The target was a mycothiol-dependent maleylpyruvate isomerase metal-binding domain-containing protein from the Terrabacteria group: MKIESPAFTLDDVKTFMDTYLDRERNLLADRLQHASERLAALAPRIKAEHGDENSQPNAWTAHELLAHLAVLSKFYGVLVHRISTDQLPNMNLLEAVHLRDTVGHQLSQLEPADLVRMTLVDHERTIKTLRTSDPQALRKTAELGDGITMTAEEVARLPLVSHLELHIEQLEKLLA

The starting design was an 80-residue minibinder: SINRDFELLVRITEPLVKNPNAEDEDAVEDEKDILMIAELFIKNNKISKEAIEKYKEVKALFERLVKEGRERIKARGGKR

A model of the two together, with the target as the first chain:
Amino acid sequence: MKIESPAFTLDDVKTFMDTYLDRERNLLADRLQHASERLAALAPRIKAEHGDENSQPNAWTAHELLAHLAVLSKFYGVLVHRISTDQLPNMNLLEAVHLRDTVGHQLSQLEPADLVRMTLVDHERTIKTLRTSDPQALRKTAELGDGITMTAEEVARLPLVSHLELHIEQLEKLLA
Amino acid sequence: SINRDFELLVRITEPLVKNPNAEDEDAVEDEKDILMIAELFIKNNKISKEAIEKYKEVKALFERLVKEGRERIKARGGKR
């Protein structure tokens, strides 16, 4: 009897999926690490300045944008950790997003250096979660109200990392 | 209103802080940061006495539960 190729087993599929998921979460962690390093490099330029600071009408100042980054990093970092460890109670995302913005306004009253330090610490915690969790843990889901369901990885990828990268570009532009 | 936003903060975070996992130090630190944000609201705004009293109950419960959890870990010989 001639066998042209070995059969693809269920264990082979599981191994392939685990390898892929492990690569994808580490690539996501690398993106977050890079974004965090970009922010740290900008940090010395985010301070109270006298004189003419050019900002677009209706645009955030660099300090306000930094406060927004701080609340994004904490809010979504907490979600990533809690979803992936089965520690998140039910919540309503739309209510939480409104609150997130109000918290961002309160945080804008902190000094830029404190906001940077807080944000970088939150990034380190989320990077740790992304690199050290079982890859399948990041596939766990949360019900976020109003029919919204997200995995921990989706929260890390879209509202955290992609959102952070966008605002870091905005911050670099403000400081240019 | 800012008082309603503070009440929402407490309501949303209460489930997070009333079941702390003392062995998960990152989760405990996140919950401490949430409480710091609540203190910032109180410091910078007029928050009603009723809302502040609710917050104080949640904070006290969190601090007690974390302390008790850490004591249980120490009694098992597994301090973190």
């Amino acid at each position: 009897m001639k066998i042209e190729s070995p059969a693809f087993t269920l264990d082979d599929v599981k191994t392939f999926m685990d390898t892929y998921l492990d690569r994808e979460r580490n690539l996501l962690a690398d993106r977050l690490q890079h974004a965090s390093e970009r922010l740290a490099a900008l940090a010395p330029r985010i301070k109270a300045e006298h004189g003419d600071e050019n900002s677009q009408p209706n645009a955030w100042t660099a300090h306000e944008l930094l406060a927004h980054l701080a609340v994004l990093s904490k809010f979504y970092g907490v979600l990533v950790h809690r979803i992936s460890t089965d520690q998140l109670p039910n919540m309503n995302l739309l209510e939480a997003v409104h609150l997130r913005d109000t918290v961002g306004h309160q945080l804008s009253q902190l000094e830029p250096a404190d906001l940077v330090r807080m944000t970088l610490v939150d990034h380190e915690r989320t990077i740790k979660t992304l690199r050290t969790s079982d890859p399948q843990a990041l596939r766990k889901t949360a019900e976020l109200g109003d029919g919204i369901t997200m995995t921990a990885e989706e929260v890390a990828r879209l509202p955290l990392v992609s959102h952070l990268e966008l605002h870091i570009e905005q911050l670099e532009k403000l400081l240019a | 209103s800012i008082n309603r936003d503070f009440e929402l903060l407490v309501r949303i975070t209460e489930p997070l802080v009333k079941n702390p996992n003392a062995e998960d130090e990152d989760a405990v630190e996140d919950e401490k940061d949430i409480l710091m944000i609540a203190e910032l609201f109180i410091k910078n705004n007029k928050i009603s006495k009723e809302a502040i009293e609710k917050y104080k109950e949640v904070k006290a419960l969190f601090e007690r539960l974390v302390k008790e959890g850490r004591e249980r870990i120490k009694a098992r010989g597994g301090k973190r």

The site was largely helical. The binder's first helix lay along target Pro89, Glu95, Ala96, Leu99 and Thr102. Its second ran from target Lys74, Arg82, Arg125 and Lys128 to a less charged patch around Val103, Gln106 and Leu107, and the loop between the helices reached target His81 and Gln87. All structures here were computed rather than measured, so every effect on binding is a prediction.

## Mutant 1: Asn44 to Tyr

The binder with Asn44 to Tyr was predicted to outbind the starting design. Late in the second helix, Asn44 had hydrogen-bonded to target Gln109. Tyrosine gave up the bond but still lay against that residue, perhaps compensating with its broader surface. This mutant became the running best.

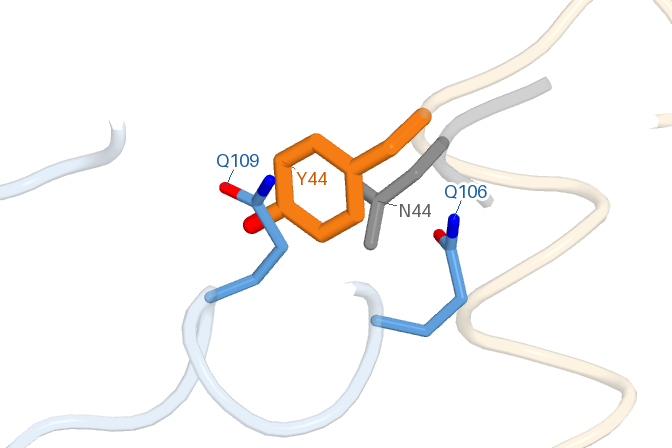
Binder Asn44 to Tyr near target Gln106 and Gln109, with the old side chain gray, the new one orange and target residues blue. Here and below, any dashes link polar atoms that lie close in one sampled model; the text counts only contacts that most of the models share.

## Mutant 2: Ala27 to Val

Changing Ala27 to Val destabilized the modelled complex. Both side chains, early in the second helix, only grazed target His81, Arg82 and Gln87. Binder Asp26, however, lost its salt bridge to target Lys128, and Asp24 its packing against target His81. Branched valine, less suited to helices than alanine, may have unsettled its neighbors.

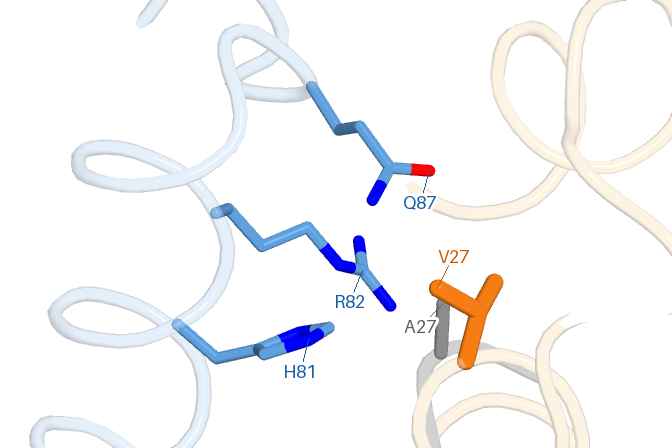
Binder Ala27 to Val beside target His81, Arg82 and Gln87.

## Mutant 3: Asp24 to Tyr

According to the structural model, Asp24 to Tyr decreased binding. The loop aspartate had hydrogen-bonded to target His81 and Gln87, whereas tyrosine found no lasting contact. A bulky ring apparently could not replace a compact hydrogen-bond acceptor.

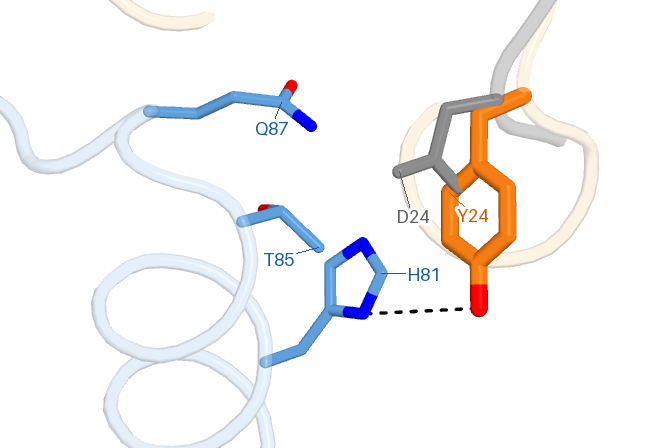
Binder Asp24 to Tyr with target His81, Thr85 and Gln87.

## Mutant 4: Met36 to Leu

The Met36 to Leu mutant was predicted to associate far less readily than the running best. From the second helix, methionine had brushed target Leu107, Leu110 and Met118, while the shorter leucine held no steady contact. Reach may have mattered, but such faint contacts did not explain so large a loss.

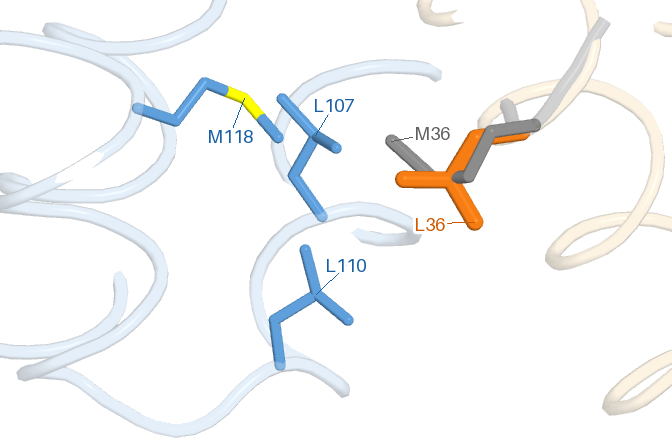
Binder Met36 to Leu near target Leu107, Leu110 and Met118.

## Mutant 5: Glu29 to Tyr and Asn45 to Asp

With Glu29 to Tyr and Asn45 to Asp, the binder was expected to grip the target far less tightly. Glu29, in the second helix, had rested against target Arg125, and Asn45, just beyond that helix, had hydrogen-bonded to target Gln106. The mutant could not be placed reliably on the target, and neither mutation could be singled out.

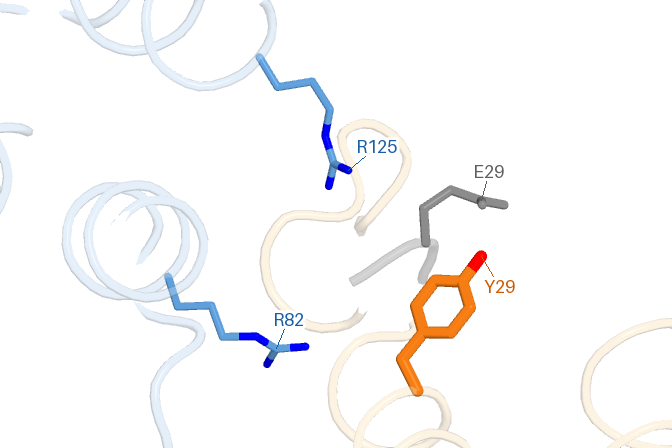
Binder Glu29 to Tyr, superimposed on the earlier design's pose, with target Arg82 and Arg125.

## Mutant 6: Pro15 to Ala

Set against the running best, Pro15 to Ala bound more tightly in the prediction. Alanine kept the contact with target Pro89. Binder Leu16 and Asn19 gained backbone hydrogen bonds with target Arg82, and Met36 settled against target Met118. Proline interrupts helical hydrogen bonding, so its removal plausibly let the first helix seat better. The mutation was carried forward.

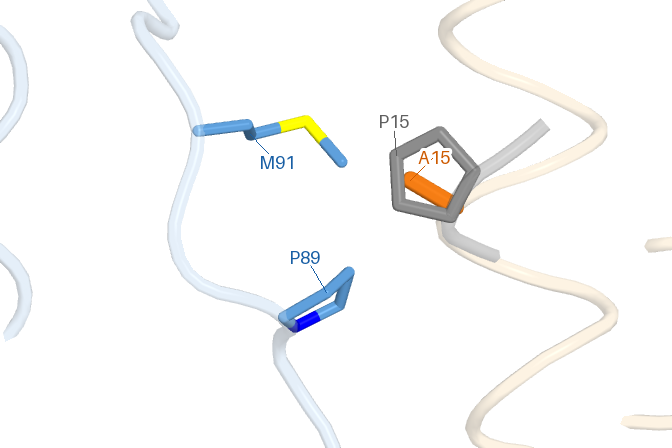
Binder Pro15 to Ala beside target Pro89 and Met91.

## Mutant 7: Asp24 to Asn

The binder with Asp24 to Asn was predicted to underperform the running best. Although similar in size, asparagine lost the hydrogen bonds to target His81 and Gln87 and only skimmed the histidine. Together with the tyrosine result, this suggested that the loop needed the carboxylate itself.

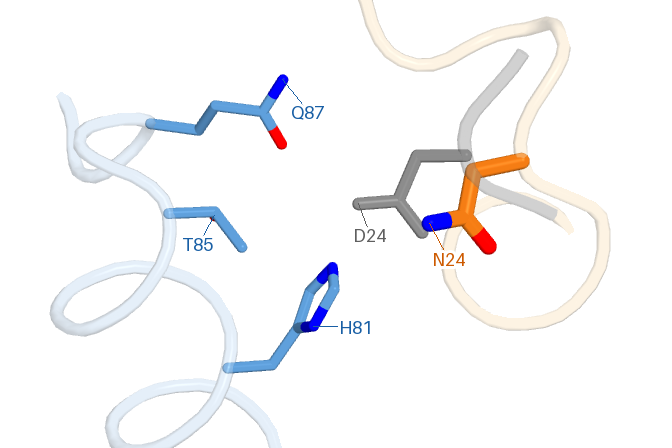
Binder Asp24 to Asn with target His81, Thr85 and Gln87.

## Mutant 8: Asp30 to Glu and Asp33 to Tyr

Combining Asp30 to Glu with Asp33 to Tyr greatly destabilized the modelled complex. In the second helix, Asp30 had formed salt bridges with target Lys74 and Arg125, but the longer glutamate engaged target His81 and Arg82 instead. Tyr33 lay against target Lys74 and Met118, giving up the aspartate's salt bridge to the lysine. Leaving Lys74 without either partner may have been costly, though the mutations were not separated.

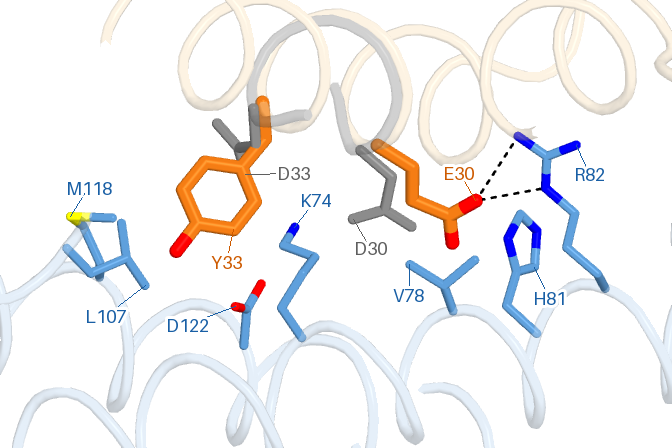
Binder Asp30 to Glu and Asp33 to Tyr among target Lys74, Val78, His81, Arg82, Met118 and Asp122.

## Mutant 9: Asp5 to Gln

In the structural model, Asp5 to Gln left binding essentially unaffected. Early in the first helix, glutamine preserved both the hydrogen bond to target Thr102 and the packing against target Leu99 and Thr102. The charge seemed dispensable, but the running best kept Asp5.

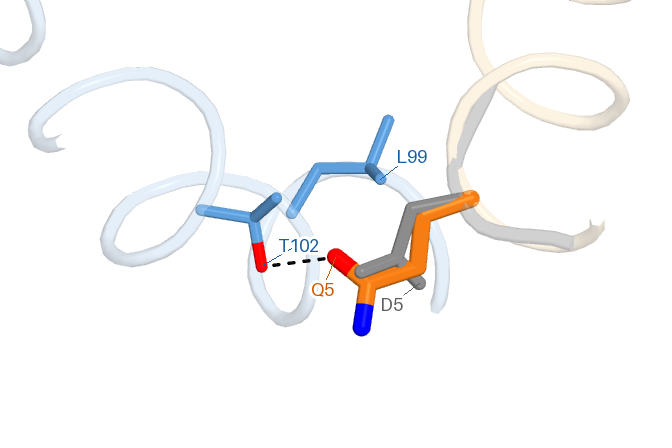
Binder Asp5 to Gln beside target Leu99 and Thr102.

## Mutant 10: Asp33 to Trp

The Asp33 to Trp mutant was predicted to associate about as readily as the running best. Tryptophan surrendered the salt bridge to target Lys74, but spread over target Lys74, Leu107 and Met118 and removed a negative charge near target Asp122. These effects may have cancelled, and Asp33 stayed. An aromatic ring was thus tolerable here, which cast suspicion on Glu30 in mutant 8 without settling the matter.

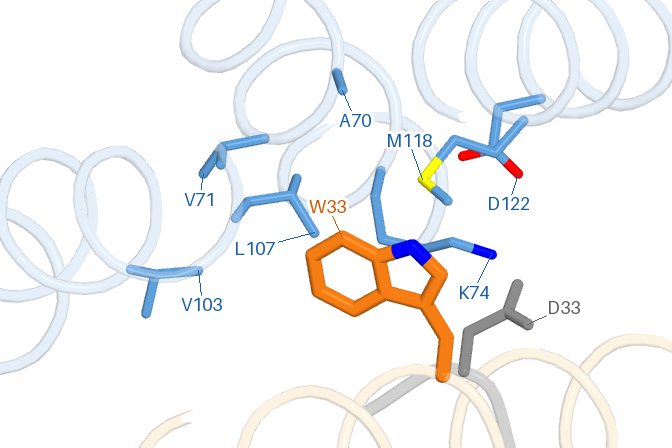
Binder Asp33 to Trp near target Lys74, Leu107, Met118 and Asp122.

## Mutant 11: Glu31 to Phe

The Glu31 to Phe form of the binder was expected to grip the target much less tightly. Phenylalanine still touched target Arg82 from the second helix but could not reproduce the glutamate's salt bridge. Binder Asp30 also lost its bridge to target Lys74. Charge pairing therefore appeared more valuable here than packing.

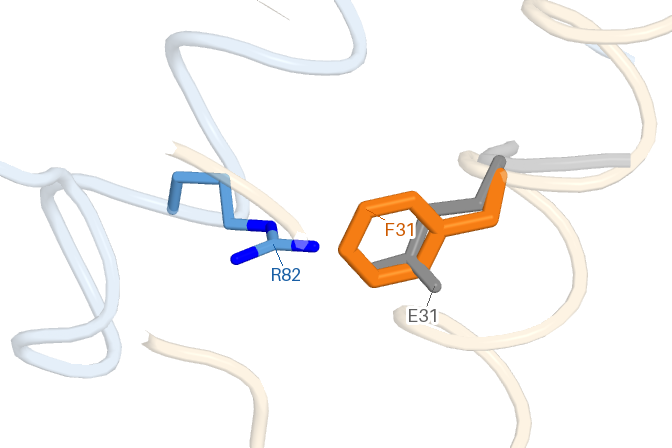
Binder Glu31 to Phe beside target Arg82.

## Mutant 12: Arg11 to Glu and Pro20 to Met

Compared with the running best, the mutant combining Arg11 to Glu and Pro20 to Met was predicted to bind more tightly. Arg11, in the first helix, had by then no steady partner, and glutamate merely brushed target Met91. In the loop, Pro20 had grazed target Gln87, whereas methionine lay against target Arg82. Binder Ala15 also gained contact with target Met91, and Asn21 with target Gln87. This added packing may have helped, but neither mutation could be credited alone. Both were carried forward.

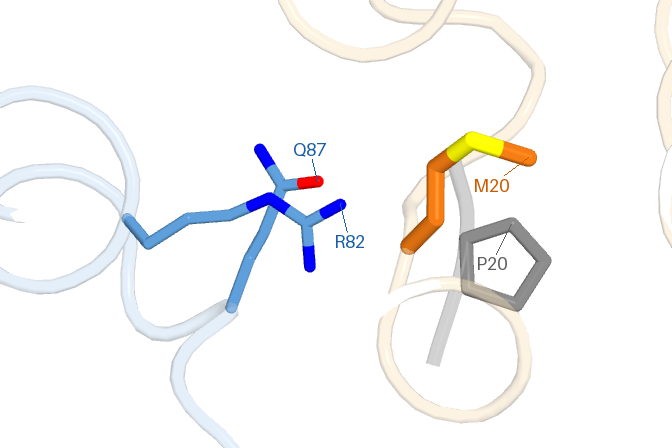
Binder Pro20 to Met with target Arg82 and Gln87.

## Mutant 13: Asn19 to Leu

The binder with Asn19 to Leu fell far short of the running best in predicted binding. Asn19 had nestled against target Leu88 and Pro89 at the end of the first helix, and leucine yielded no dependable bound arrangement. Asparagine often stabilizes helix ends, a possible role that the contacts could not confirm.

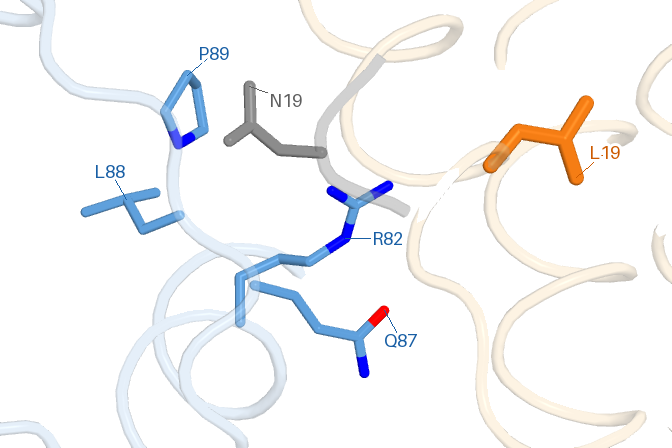
Binder Asn19 to Leu, superimposed on the earlier design's pose, with target Arg82, Gln87, Leu88 and Pro89.

## Mutant 14: Tyr44 to Arg

Changing Tyr44 to Arg left the modelled complex about as stable. Arginine lay against target Gln109 as tyrosine had. Both are larger than the original asparagine, suggesting that reach and surface counted more than aromatic character. Tyr44 was retained.

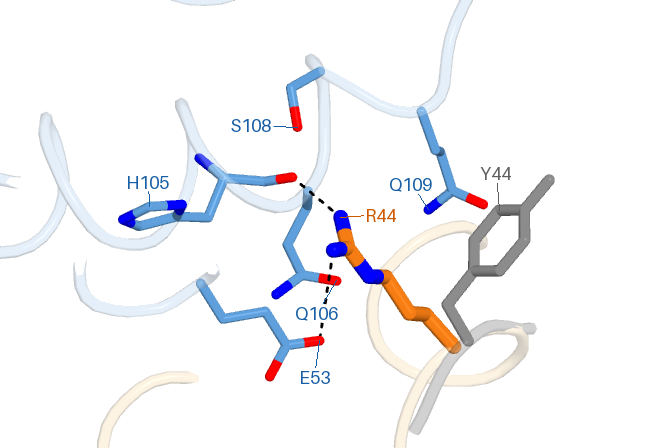
Binder Tyr44 to Arg near target His105, Gln106 and Gln109.

## Mutant 15: Leu16 to Val and Phe41 to His

According to the model, Leu16 to Val together with Phe41 to His decreased binding. In the first helix, valine kept the backbone hydrogen bond to target Arg82 but no longer packed against it. In the second, histidine retained target Val103 and Gln106 but lost Thr102. Either smaller side chain could have weakened the fit.

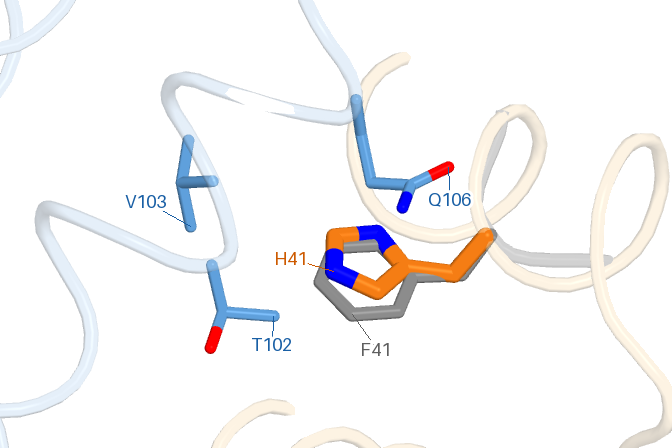
Binder Phe41 to His with target Thr102, Val103 and Gln106.

## Mutant 16: Glu29 to Leu and Leu40 to Met

The mutant bearing Glu29 to Leu and Leu40 to Met was predicted to associate far less readily, and its position on the target was uncertain. Glu29 had only grazed target Arg125, while Leu40, further along the second helix, had sat against target Gln106, Leu107 and Leu110. Losing either the acid or the leucine's shape could have been responsible, since Glu29 was never changed alone.

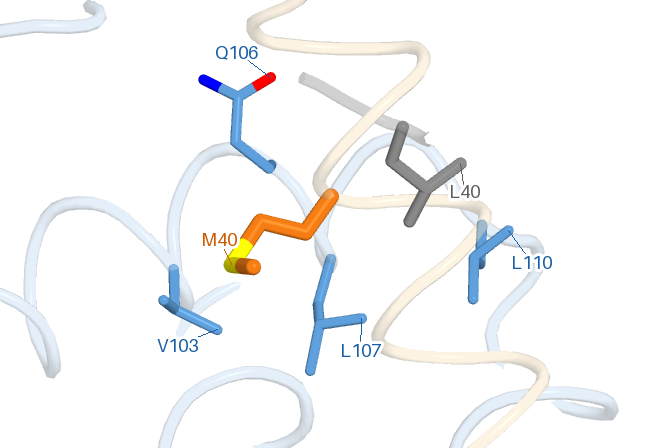
Binder Leu40 to Met, superimposed on the earlier design's pose, with target Val103, Gln106, Leu107 and Leu110.

## The final design and the target's preferences

The best design was mutant 12, carrying Arg11 to Glu, Pro15 to Ala, Pro20 to Met and Asn44 to Tyr. It had a confidently modelled interface and was predicted to bind far better than the starting design: SINRDFELLVEITEALVKNMNAEDEDAVEDEKDILMIAELFIKYNKISKEAIEKYKEVKALFERLVKEGRERIKARGGKR

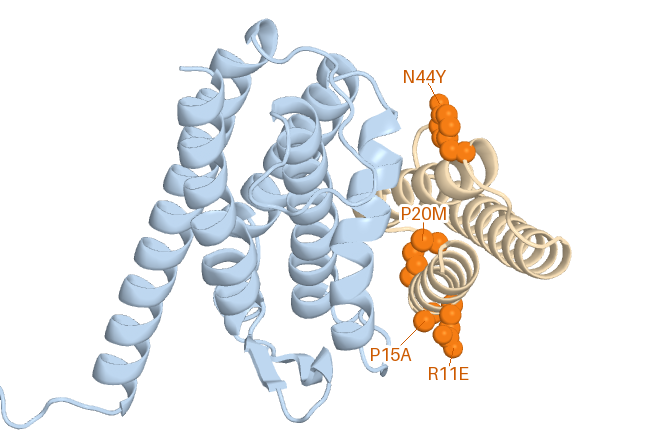
The final complex, with the target pale blue, the binder pale orange and side chains differing from the start as orange spheres.

The predictions favored acidic binder residues facing the target's polar and basic patch: Asp24 at His81 and Gln87, Glu31 at Arg82 and, less directly established, Asp30 at Lys74 and Arg125. Hydrophobic binder residues flanked these, with Leu8, Ile12 and Leu16 along the first helix and Met36, Ile37, Leu40 and Phe41 along the second, though of these only Met36 was tested alone.

The models also preferred alanine at binder positions 15 and 27, asparagine at 19, a large side chain at 44, and Glu11 with Met20 as a pair. Position 5 accepted a neutral hydrogen-bonding residue, and position 33 accepted tryptophan. The predictions argued against removing the carboxylate at 24 or 31, restoring proline at 15, or placing valine at 27 or leucine at 19 or 36. They also advised caution at Glu29, since both double mutants that replaced it fared badly.